The target is a transketolase-like pyrimidine-binding domain-containing protein from the Parcubacteria group.

Target sequence: MAEIIKQQDTRRVFVEALNELAEKDPKIIVIICDVGFNYLDDPKNKFKVINLGVTEMSSMIIAAALALAGFKPYIYSMINFVTFRPYEAVRNAVALHKANVKIIGVKGSEKYKFLGFSHNLLTEDEEIRILKDLPDFKTYIPENPEDVRRIVLESYKSENPAYIRL

Starting minibinder sequence: GDDDYVDVTFNDNDDDDGVGEVPIRAPKKNKKSYIRIIQLAIDLLREYVKGGDDDDPDVRQLRKLARQLQRILDALRRA

Backbone model:
Amino acid sequence: MAEIIKQQDTRRVFVEALNELAEKDPKIIVIICDVGFNYLDDPKNKFKVINLGVTEMSSMIIAAALALAGFKPYIYSMINFVTFRPYEAVRNAVALHKANVKIIGVKGSEKYKFLGFSHNLLTEDEEIRILKDLPDFKTYIPENPEDVRRIVLESYKSENPAYIRL
Amino acid sequence: GDDDYVDVTFNDNDDDDGVGEVPIRAPKKNKKSYIRIIQLAIDLLREYVKGGDDDDPDVRQLRKLARQLQRILDALRRA
């Protein structure tokens, strides 16, 4: 119960902080792949949301291209879907091109644990371990919802790719 | 530094949903790799919306994005 409530708070704070930025920056674009409907589909949000409804590999390549073209993409999905599944695109298109993509990975809720490997981490730092060696690629793990706002504002100021776990 | 980039500006003559004239900075180095990634993204976007309903706002948004990327790609190739 407490873990579920904490995760919902971090996602809400993320959207609030991103809205503050999007009020002044029309280059912010959020990319989803049929996820995030409780927070990202609100018509009051100040940022554009693109739901590609496609594989995460293709969506990551599109995010990289948008960043290289001068937009500020945030690609948002469950951790496994935005790190492991599209890893080649994270490594080659985002990190090695220094594309300013903010990759947002959300932890699965308790109701998804029965779905096995595709929705769950094997270890606490599993996705962090594959990201830590990428050049100029910063990872953020907030300790509480208040950290999320600080991290969103801090990472926005950087032109480097980043990963934020929610 | 700044000498490694050129500024690119284009006008979008479609209905604008918050993005007007955008000054885009195209790098002089690694241009071939940037061109390849942007071209691939354009191809993917066009496939996603192929046969889509022209009245669907999501389809229109993705088509507009593909056109914007195409203009940036053309400018990058000239730079």

All structures and binding outcomes here are computed predictions, and none has been measured.

The first candidate carries V22Q in the binder's second strand, where Val22 only grazes target Lys27. The prediction is essentially unchanged, so the starting design stays. Gln22 makes no lasting contact with the target, which suggests that little depends on this side chain here.

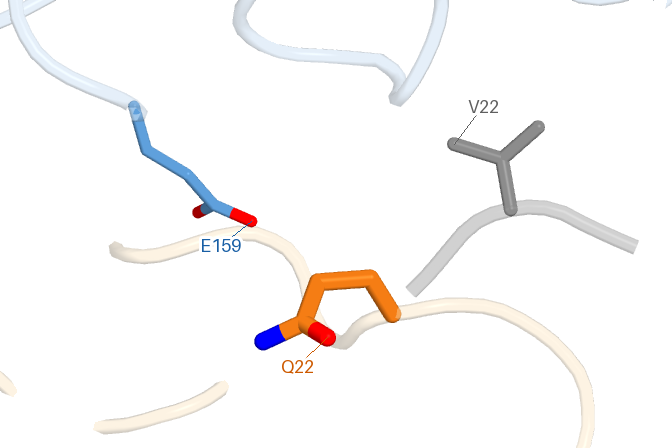
V22Q with target Glu159, the old binder overlaid on the new pose, showing the old side chain in gray, the new one in orange and the target in blue. Each close-up shows one of several predicted models, with close polar atoms joined by dashes; the discussion ignores those that don't recur across predictions.

Next is A41V in the first helix, where Ala41 sits against target Ile62. It comes out behind in the prediction. The model cannot place this binder with confidence, perhaps because a branched valine needs more room than the alanine's methyl group.

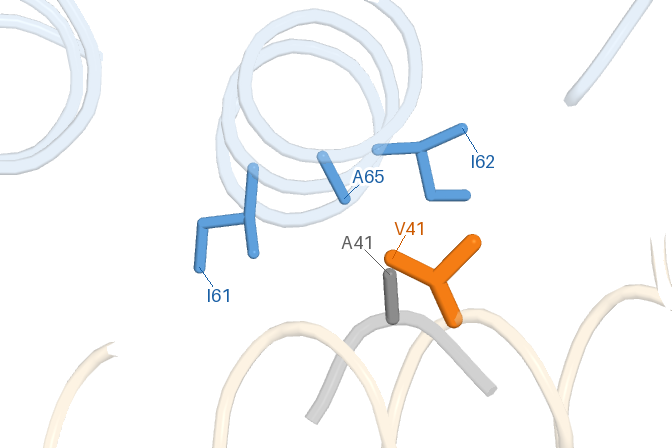
A41V with target Ile61, Ile62 and Ala65.

D17Q, I37T and A41Q come together. The binder's loop residue Asp17 touches target Lys48, while in the first helix Ile37 nestles among target Ala64, Ala65, Leu68, Ala93 and His97, and Ala41 meets target Ile62. The combination is predicted to destabilize the complex, and no reliable pose emerges. Polar groups on a largely nonpolar patch are a plausible cause, though no single mutation can be blamed.

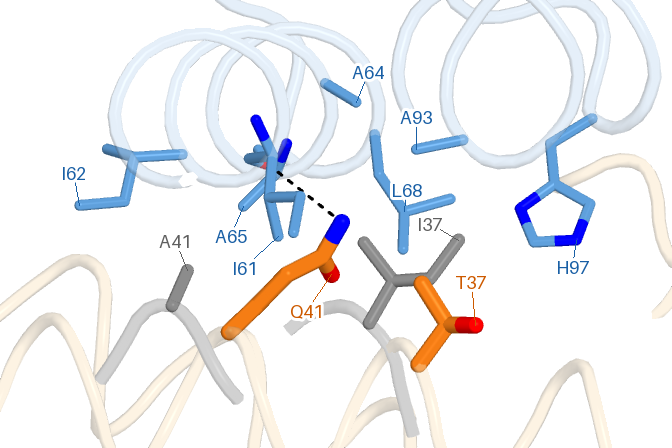
I37T and A41Q with target residues including Ile62, Ala65, Leu68 and His97.

Another candidate combines I37L, L62F and L69I. Ile37 occupies the patch just described, and in the second helix Leu62 rests on target Ile50 and Leu52, and Leu69 on target Leu66. The prediction puts it behind the start, with its placement uncertain. All three side chains remain hydrophobic, so shape probably matters at one or more of these sites.

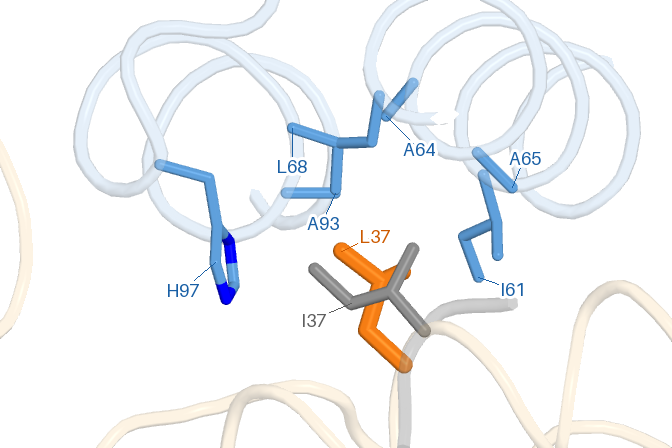
I37L with target residues including Ala65, Leu68, Ala93 and His97.

I24S, A41M and L62F change the binder's second-strand Ile24, which touches target Ala69, along with Ala41 against target Ile62 and Leu62 against target Ile50 and Leu52. This set also comes out behind in the prediction. With no dependable pose, lost packing at position 24 and crowding at 41 or 62 are all possible explanations.

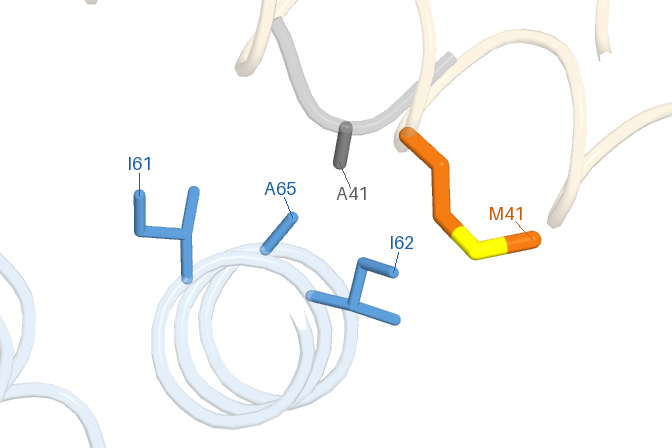
A41M with target Ile61, Ile62 and Ala65.

Y34W alters the first helix, where Tyr34 lies against target Leu68 and His97. It is predicted to stabilize the complex greatly and becomes the best design so far, so Trp34 is carried forward. The tryptophan keeps only the Leu68 contact, while binder Leu65 shifts from target Leu66 to Ile50. The larger indole ring may cover Leu68 better, but the contacts alone don't explain so large a gain.

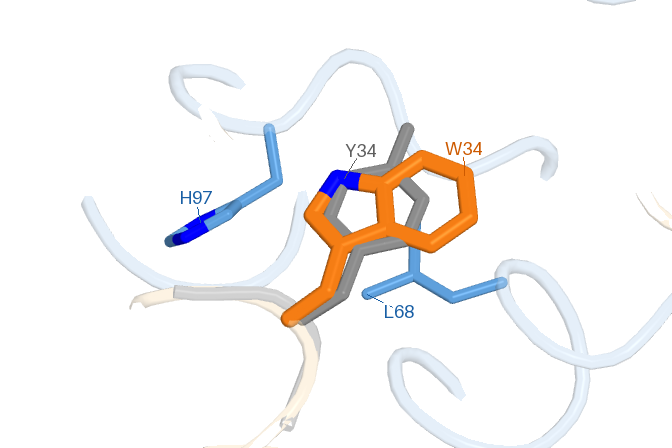
Y34W with target Leu68 and His97.

On that background, A41E replaces the alanine facing target Ile62. The candidate falls far behind in the prediction and has no convincing pose. As with valine, size is a likely problem, and burying a carboxylate would add the cost of stripping away its water.

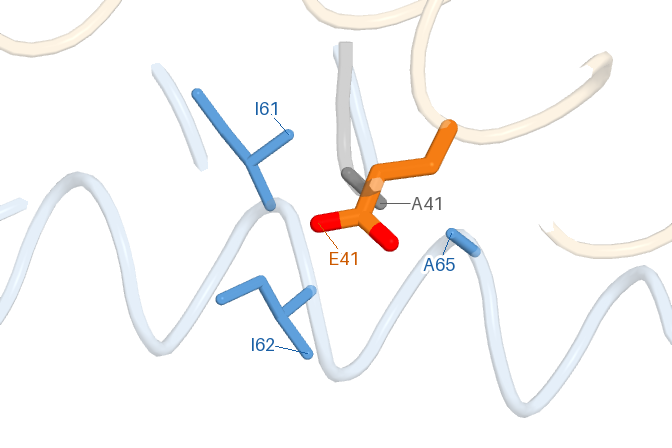
A41E with target Ile61, Ile62 and Ala65.

The next set is I37F, L40H and L65V. Binder Ile37 contacts target Ala65, Leu68, Ala93 and His97, Leu40 covers target Ile61, and Leu65 reaches target Ile50 and Phe71. Together they are predicted to destabilize the complex severely. The new contacts are unresolved, but changing size or polarity on both helices could spoil their fit in several ways.

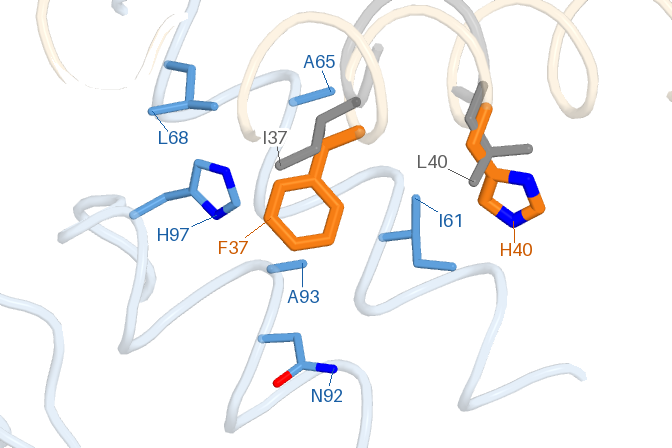
I37F and L40H overlaid on the earlier pose, with target residues including Ile61, Ala65, Leu68 and His97.

D58N changes Asp58, a second-helix residue with no consistent target contact. It comes out far behind the best design so far in the prediction, and its docking is uncertain. The contacts don't explain this. Aspartate near the start of a helix can support the fold, but that is only a guess here.

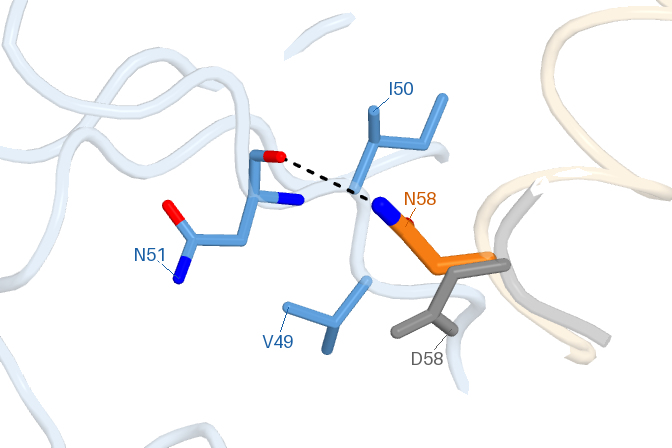
D58N with target Val49, Ile50 and Asn51.

L62I swaps the binder leucine lying on target Ile50 and Leu52 for its isomer. A large destabilization of the complex is predicted, with no trustworthy pose. Moving the branch closer to the backbone may disturb either the helix or its fit against the target.

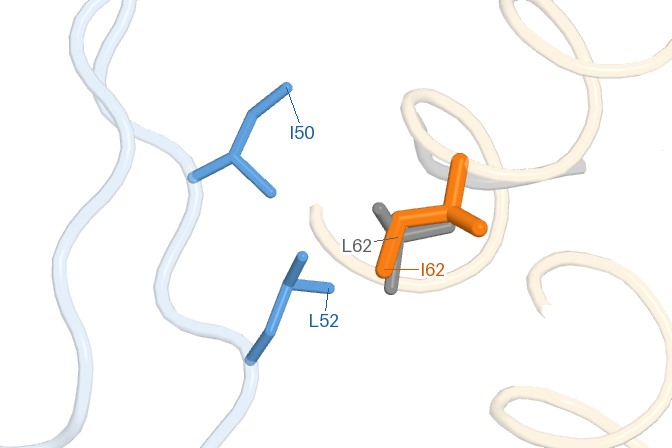
L62I overlaid on the earlier pose, with target Ile50 and Leu52.

Y5D, W34Y and Q68K span three parts of the binder. Tyr5 in the first strand has no regular target partner, Trp34 touches target Leu68, and Gln68 in the second helix brushes target Phe71. In the prediction this candidate lands far behind and cannot be placed reliably. Undoing Y34W probably contributes, although the other mutations may matter too.

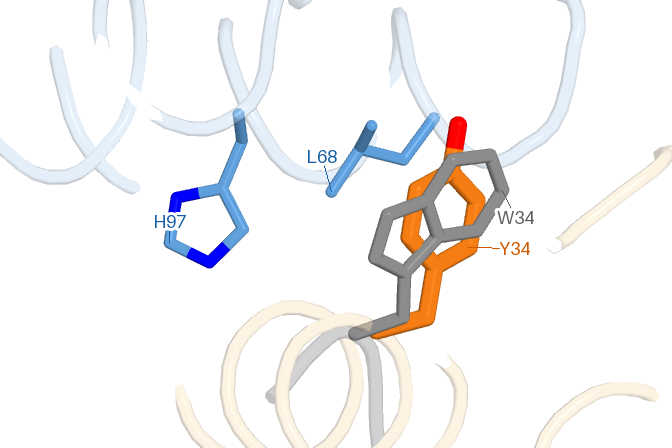
W34Y overlaid on the earlier pose, with target Leu68 and His97.

L62R returns to the binder leucine over target Ile50 and Leu52. It is predicted to destabilize the complex strongly, leaving the binding mode unclear. A charged group is a poor partner for those nonpolar residues, but since isoleucine also loses, leucine's shape seems to matter as well.

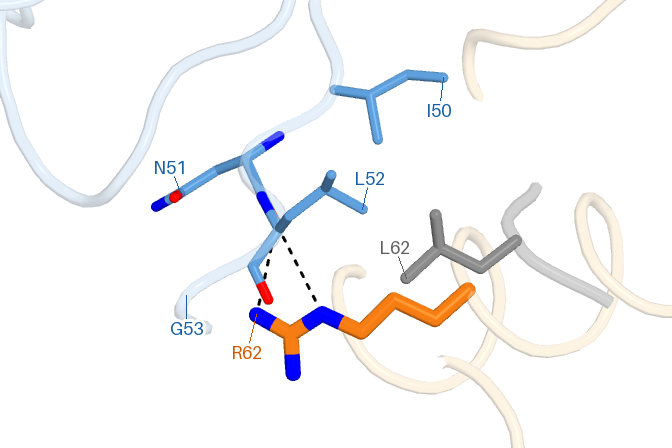
L62R with target Ile50, Asn51, Leu52 and Gly53.

S33M replaces the first-helix serine that touches and hydrogen-bonds to target His97. The prediction ranks it far behind. No clear pose is available, but methionine lacks the hydroxyl and is much longer, so a lost hydrogen bond or crowding could be responsible.

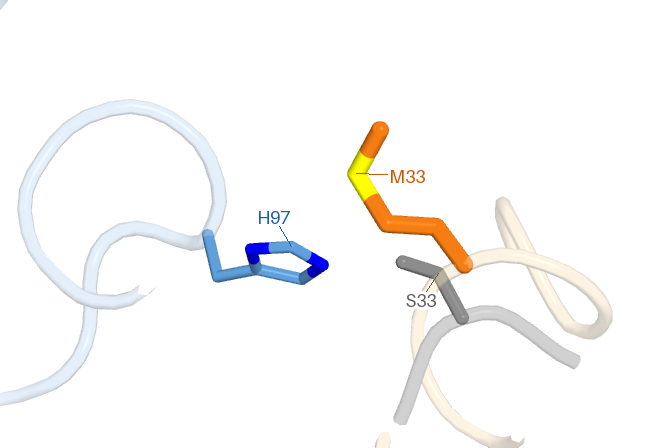
S33M overlaid on the earlier pose, with target His97.

I72A shortens the second-helix isoleucine that meets target Ala69. It comes out far ahead in the prediction, and Ala72 joins Trp34 in the best design so far. The alanine still touches Ala69. Elsewhere, binder Phe10 gains target Phe71, Asp17 forms a salt bridge with target Lys48, and Gln61 moves its packing from target Lys48 to Ile50. Binder Leu44 and Tyr48 lose their packing against target Ile62 and Leu52, respectively. The smaller side chain may let the whole binder settle differently.

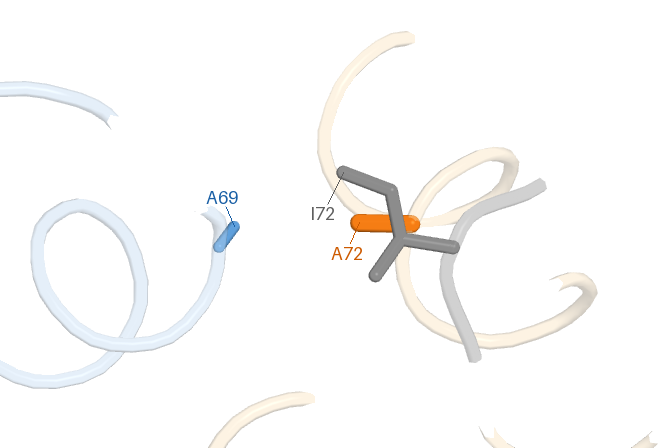
I72A with target Ala69.

L40M, Y48E and Q68K follow. Binder Leu40 rests on target Ile61, Tyr48 in the same helix now only skims target Leu52 and Gly53, and Gln68 has marginal contact with target Lys48 and Phe71. The trio is predicted to stabilize the complex, and all three are kept. Met40 retains Ile61, Glu48 lies against target Val54, and Lys68 settles onto Phe71. Long charged side chains can pack through their carbon atoms while their tips stay in water, which may help, but the credit can't be divided.

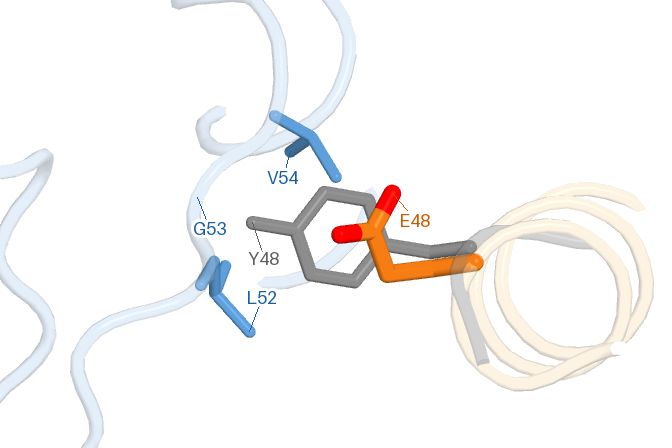
Y48E with target Leu52, Gly53 and Val54.

L69P changes the second-helix leucine that now contacts target Ala65 and Leu66. This candidate comes out far behind in the prediction, without a credible pose. Proline lacks the backbone NH needed for helical hydrogen bonding, so it probably distorts the helix as well as removing leucine's packing.

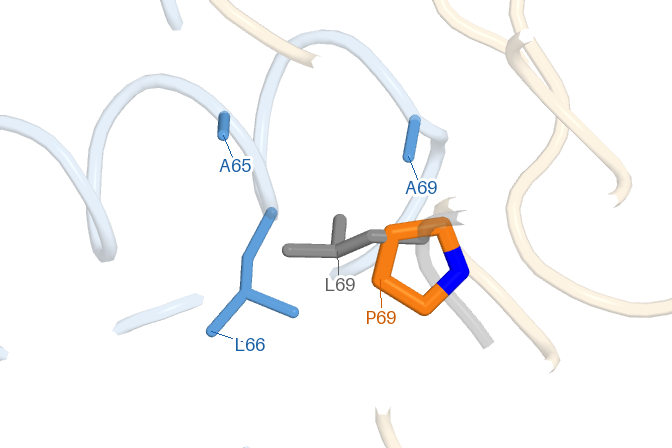
L69P overlaid on the earlier pose, with target Ala65, Leu66 and Ala69.

The best design overall carries Y34W, L40M, Y48E, Q68K and I72A. It comes out far ahead of the start in the prediction, with a confidently modelled interface.

Final sequence: GDDDYVDVTFNDNDDDDGVGEVPIRAPKKNKKSWIRIIQMAIDLLREEVKGGDDDDPDVRQLRKLARKLQRALDALRRA

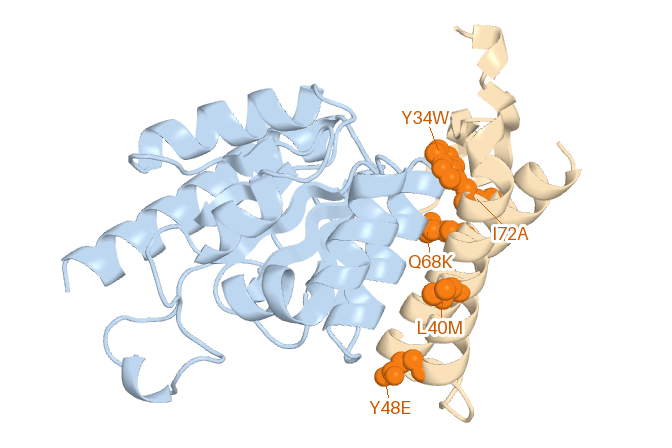
The final complex, with the target in pale blue, the binder in pale orange and the side chains that differ from the start as orange spheres.

For this target, the predictions favor a closely fitted, mostly nonpolar face against the target helix that includes Ile61 through Ala69. On the binder's first helix, that means a small hydrogen-bonding Ser33 for target His97, tryptophan over tyrosine at 34 for target Leu68, Ile37 among target Ala65, Leu68, Ala93 and His97, and a small Ala41 against target Ile62. On the second helix, Leu65 and Leu69 cover target Leu66, and alanine is favored over isoleucine at 72, opposite target Ala69. Around this core, binder Asp17 pairs with target Lys48 and Phe10 meets target Phe71, while Met40, Glu48 and Lys68 are supported only as a group.

The predictions argue against larger or charged residues at binder position 41, methionine at 33 and proline at 69. They also favor keeping binder Asp58 and Leu62, although neither is among the final design's target contacts: even the conservative mutations tried there carry a large predicted cost.